# A minibinder for an HNH endonuclease, mutation by mutation

The target is an HNH endonuclease: MAKKFLKDRWIKDAISRRYIIPREDGTILRCTRADPVTGFPLSEDYREIVVQVHKKSGRVYFNMTYRGFTKSLLVNRVIALAFLPNPFNLPQVNHIDGNKENNALRNPDGTMQLEWSSGSDNEKHAHRTGLKSGRGSSNANAKLAPHQVLEIRSSIDPVDVLMRRYGVSRSTLNNILKRKTWTHI

The starting minibinder: SLTDEEQVRIFETFFESQDILNALKKKAEREGDKETAEILKNMMKELKKAEKKFLKAVGFFDDD

All structures and effects here are computed, not measured, and each outcome reflects how a structure prediction rates the interface.

## G59E

Q: What happens when the binder's loop residue Gly59 becomes glutamate?

A: G59E ranks about level with the start, which remains the working design. Like glycine, Glu59 only grazes target Lys3, forming no salt bridge despite their opposite charges.

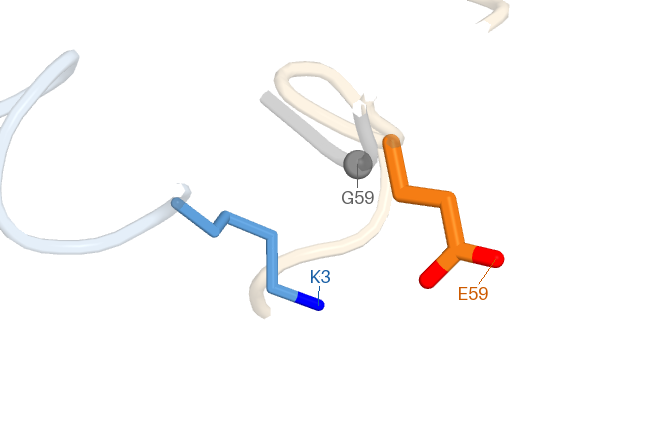
G59E beside target Lys3, with the old residue gray, the new one orange and target residues blue. Here and below, any dashes link polar atoms that lie close in one sampled model; the text follows the consensus of the predictions, so the two can differ.

## F60I

Q: How does isoleucine compare with the binder's Phe60, next along the loop?

A: F60I comes out behind in the prediction. Phe60 lies against target Leu6, Lys7, Trp10 and Lys71, and its backbone hydrogen-bonds to Lys71. Ile60 reaches only Lys3 and Leu6 and loses that bond, suggesting that a short, branched side chain cannot span this surface.

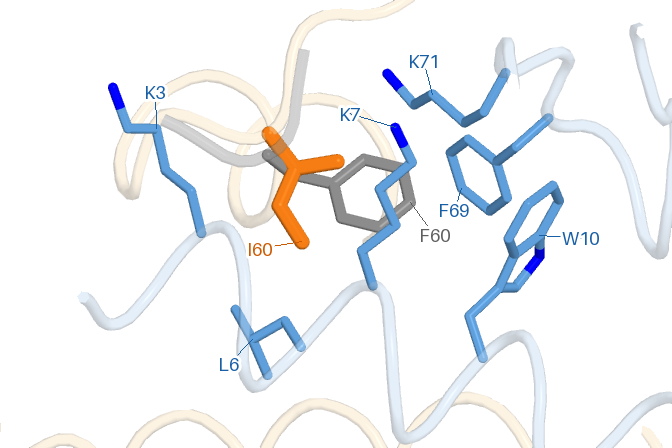
F60I with target Lys3, Leu6, Lys7, Trp10, Phe69 and Lys71.

## F11Y

Q: What does a hydroxyl do on Phe11, in the binder's first helix?

A: F11Y leaves the ranking essentially unchanged and is not kept. Tyr11 still meets target Leu6 and Trp10, adds Arg9, and hydrogen-bonds to Asp13 and Arg67. However, binder Phe15 loses its backbone hydrogen bond to Arg67, and binder Asp19 its salt bridge there, so gains and losses may cancel.

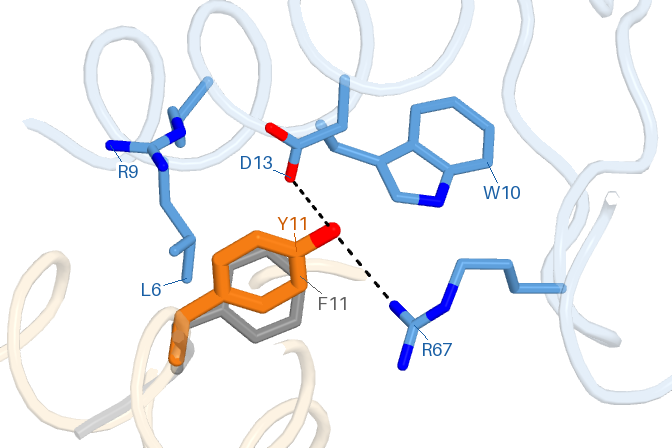
F11Y with target Leu6, Arg9, Trp10, Asp13 and Arg67.

## F60L

Q: Suppose binder Phe60 becomes leucine?

A: F60L is less likely to bind, by the model, so Phe60 stays. Like isoleucine, leucine contacts only target Lys3 and Leu6. Binder Phe61 picks up target Trp10 and Lys71, apparently without making up the loss. Hydrophobicity alone seems insufficient at position 60.

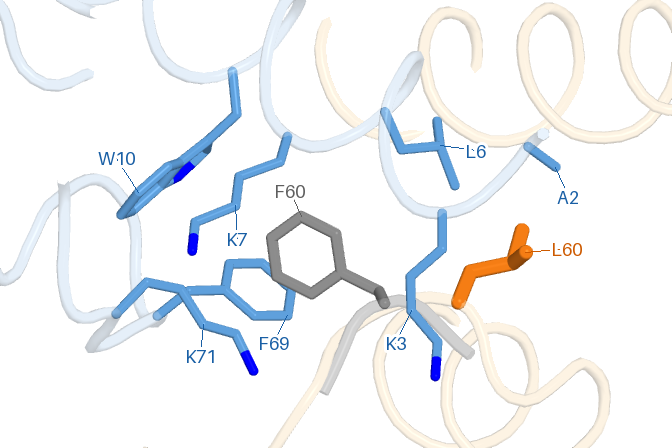
F60L amid target residues including Lys3, Leu6, Trp10 and Lys71.

## G59D

Q: How does aspartate fare in place of binder Gly59?

A: G59D is computed to be roughly neutral, and glycine stays. This shorter acid also just brushes target Lys3 without pairing with it.

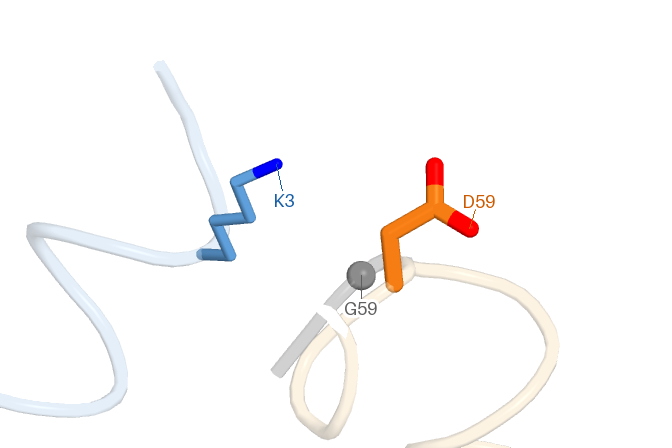
G59D beside target Lys3.

## F60W

Q: And tryptophan in place of binder Phe60?

A: F60W comes out ahead in the prediction and becomes the working design. Trp60 keeps all four of phenylalanine's partners and the backbone hydrogen bond to target Lys71, and also reaches target Phe69. Together with the two aliphatic variants, this suggests that the patch suits a broad aromatic face, which can lie against both rings and lysine stems.

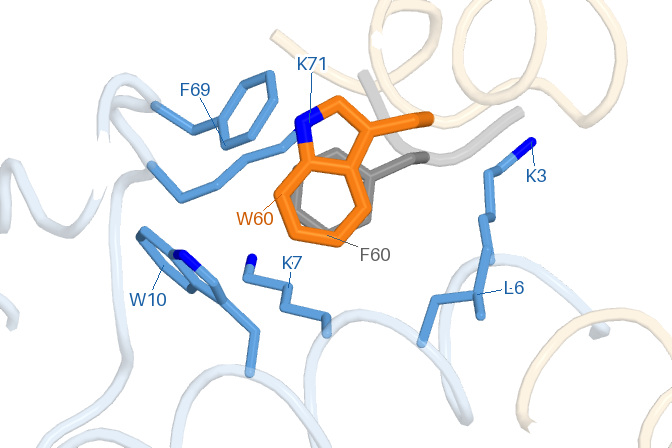
F60W with target Lys3, Leu6, Lys7, Trp10, Phe69 and Lys71.

## E51D

Q: What follows from shortening Glu51, in the binder's second helix, to aspartate?

A: E51D roughly ties with the working design and is set aside. Asp51 largely withdraws from target Phe69, while binder Phe15 and Lys48 gain contact with that ring, perhaps compensating.

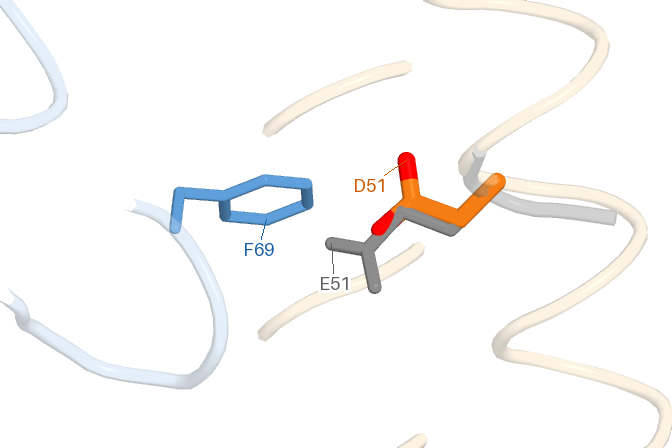
E51D beside target Phe69.

## L55I

Q: Does it matter if Leu55, a turn along the same binder helix, becomes its isomer isoleucine?

A: L55I ranks worse, so leucine stays. Either residue rests on target Phe69, but binder Trp60 now loses its backbone hydrogen bond to target Lys71, and binder Phe61 leaves Phe69. Branching closer to the backbone may unsettle the loop that follows.

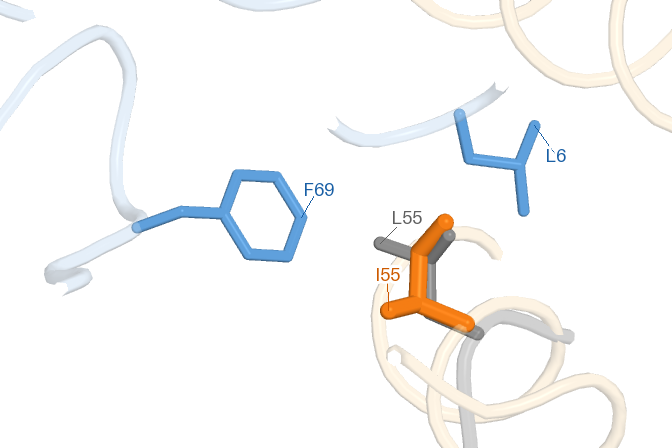
L55I with target Leu6 and Phe69.

## E12Q

Q: What if Glu12, in the binder's first helix, becomes uncharged glutamine?

A: E12Q makes little difference to the prediction and is not adopted. The salt bridge to target Arg9 disappears, yet Gln12 still lies against that arginine. This charge pair therefore appears dispensable.

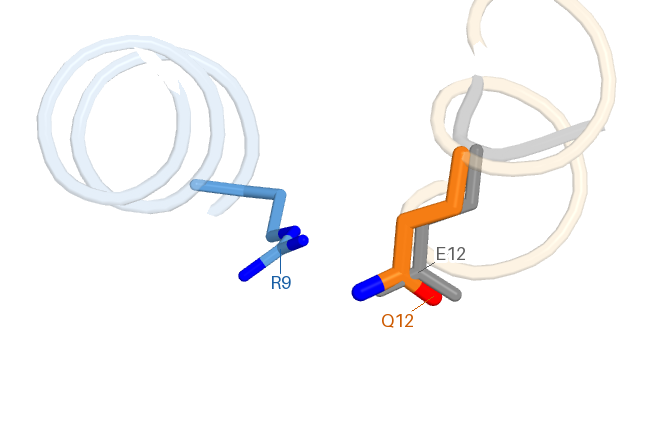
E12Q beside target Arg9.

## E51Y

Q: How does an aromatic ring do in place of binder Glu51?

A: With E51Y the ranking holds about steady, and glutamate stays. Tyr51 contacts target Phe69 as Glu51 does. With aspartate also tolerated, this position seems undemanding.

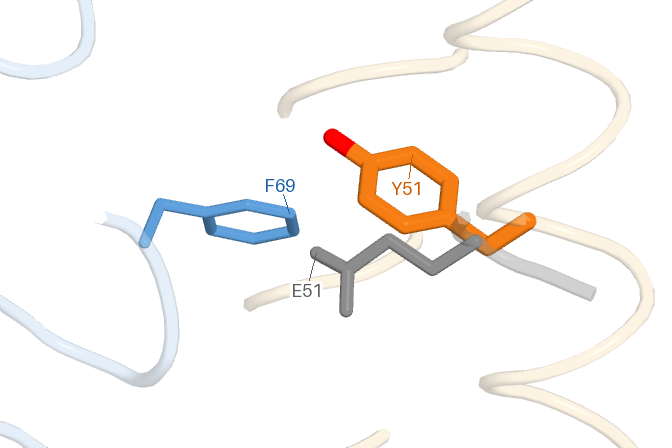
E51Y beside target Phe69.

## D19W

Q: What comes of replacing Asp19, in the binder's first helix, with tryptophan?

A: D19W is computed to be unfavorable and is dropped. Asp19 forms salt bridges with target Arg17 and Arg67, which Trp19 trades for contact with target Thr38 and Phe40. An acid probably suits these paired arginines better than added bulk does.

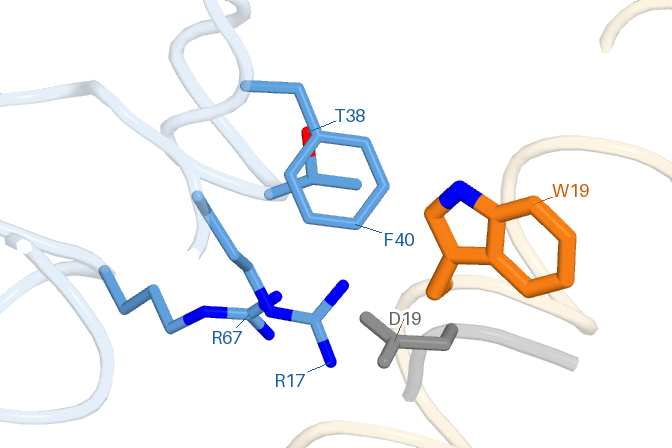
D19W with target Arg17, Thr38, Phe40 and Arg67.

## G59N

Q: What about asparagine for binder Gly59?

A: G59N falls behind the working design in the prediction, so glycine remains. Asn59 skims target Lys3 as glycine does, and the contacts do not explain the result. Nor does simply losing glycine's flexibility, since both acids are tolerated, albeit in designs with Phe60.

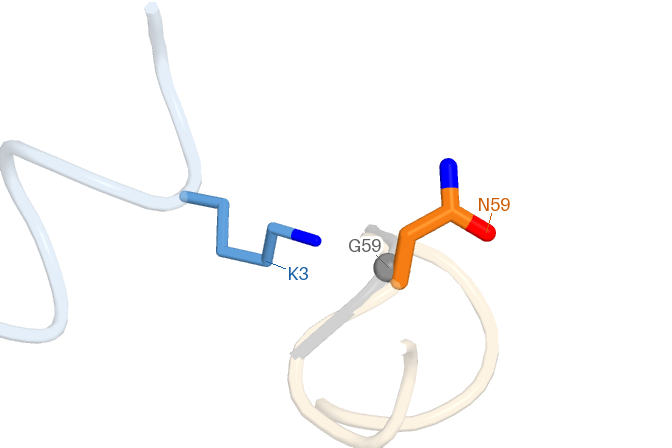
G59N beside target Lys3.

## D4E

Q: What does lengthening Asp4 to glutamate do, near the start of the binder's first helix?

A: D4E is more likely to bind, by the model, and joins F60W in the working design. Asp4 touches target Ala2 and Phe5, while Glu4 keeps only Phe5. Binder Gln7 also meets Phe5 now, and binder Val8 leaves target Leu6. Glutamate's greater helix propensity or the shifted packing around Phe5 may help, though the contacts give no clear cause.

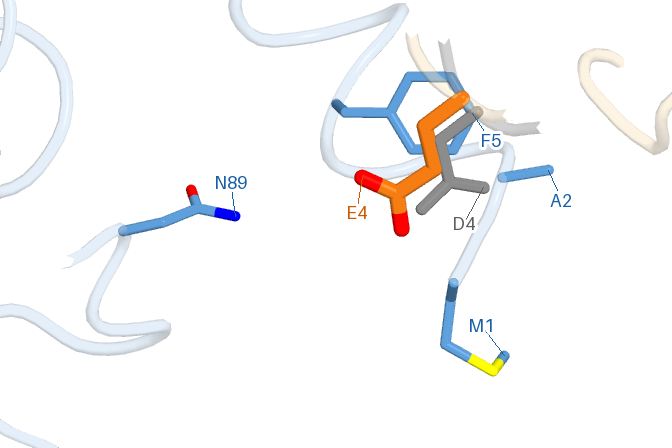
D4E with target Met1, Ala2, Phe5 and Asn89.

## V58L

Q: How does leucine compare with Val58, in the binder's second helix?

A: V58L ranks about the same and is not carried forward. Valine sits at the fringe of target Lys3 and Leu6, whereas leucine settles against Leu6, but the closer contact brings no evident predicted benefit.

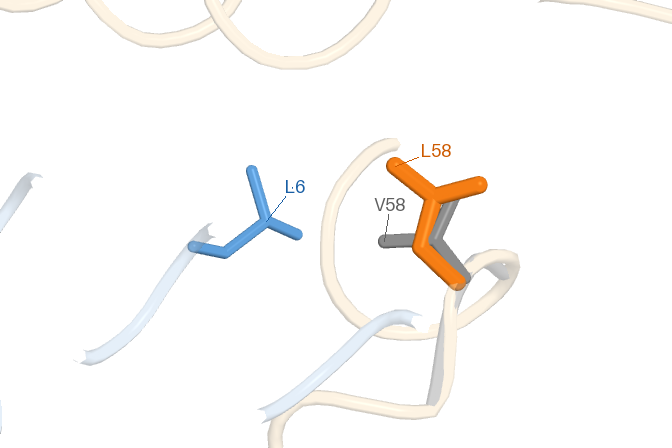
V58L beside target Leu6.

## F11W

Q: What if binder Phe11 grows to tryptophan?

A: The model rates F11W about even with the working design, which keeps Phe11. Trp11 retains target Leu6 and Trp10 and adds Phe69, but binder Phe15 loses touch with Trp10. The larger ring may merely redistribute the packing.

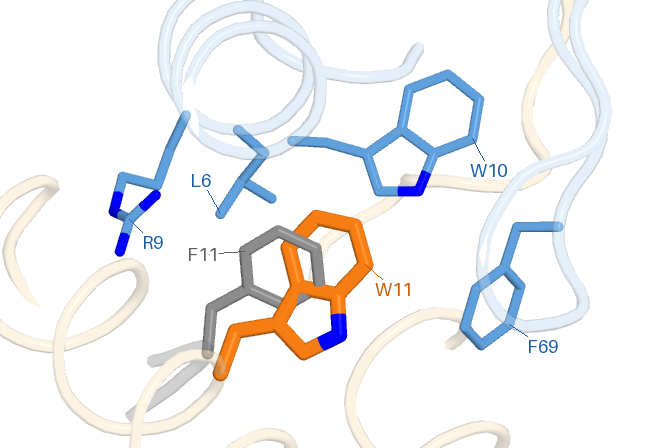
F11W with target Leu6, Arg9, Trp10 and Phe69.

## Q18M

Q: What happens when Gln18, in the binder's first helix, becomes methionine?

A: Q18M ranks better and is kept. In the working design Gln18 scarcely reaches target Val37 and Arg67, whereas Met18 nestles against Val37. A flexible, nonpolar side chain plausibly suits valine better than an amide does. Binder Val58 also closes onto target Leu6.

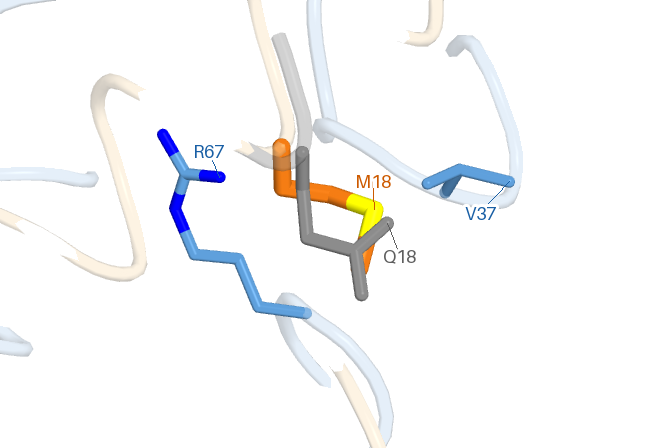
Q18M with target Val37 and Arg67.

## What this target wants from a binder

The best design overall is D4E+Q18M+F60W, which ranks far better than the start and has a confidently predicted interface.

Its sequence: SLTEEEQVRIFETFFESMDILNALKKKAEREGDKETAEILKNMMKELKKAEKKFLKAVGWFDDD

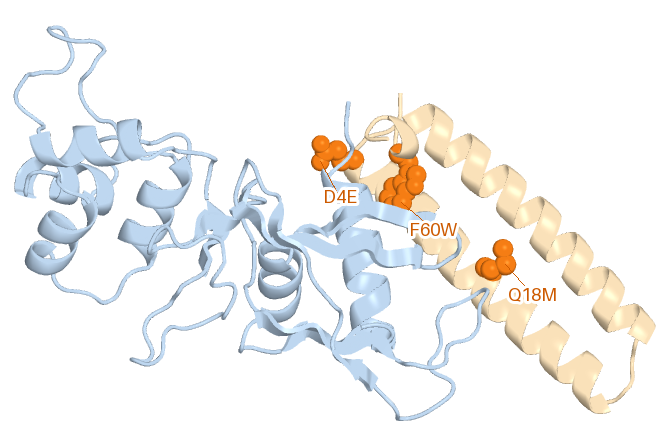
The final complex, with the target pale blue, the binder pale orange and the side chains of D4E+Q18M+F60W as orange spheres.

The predictions favor a large aromatic residue at binder position 60, best of all tryptophan among those tried, spanning target Leu6, Lys7, Trp10, Phe69 and Lys71. Leucine at binder position 55 adjoins Phe69 and appears to support that loop. Along the binder's first helix, they favor glutamate at 4 beside target Phe5, methionine at 18 against target Val37, and aspartate at 19 paired with target Arg17 and Arg67. Binder Phe11 and Phe15 cover target Trp10; other aromatics serve about equally at 11, while 15 is untested.

Binder positions 12, 51 and 58 tolerate the substitutions tried, and 59 accepts glycine or an acid. The predictions disfavor leucine or isoleucine at 60, isoleucine at 55, tryptophan at 19 and asparagine at 59. An added contact does not by itself improve the ranking, so each mutation is best judged together with what its neighbors gain and lose.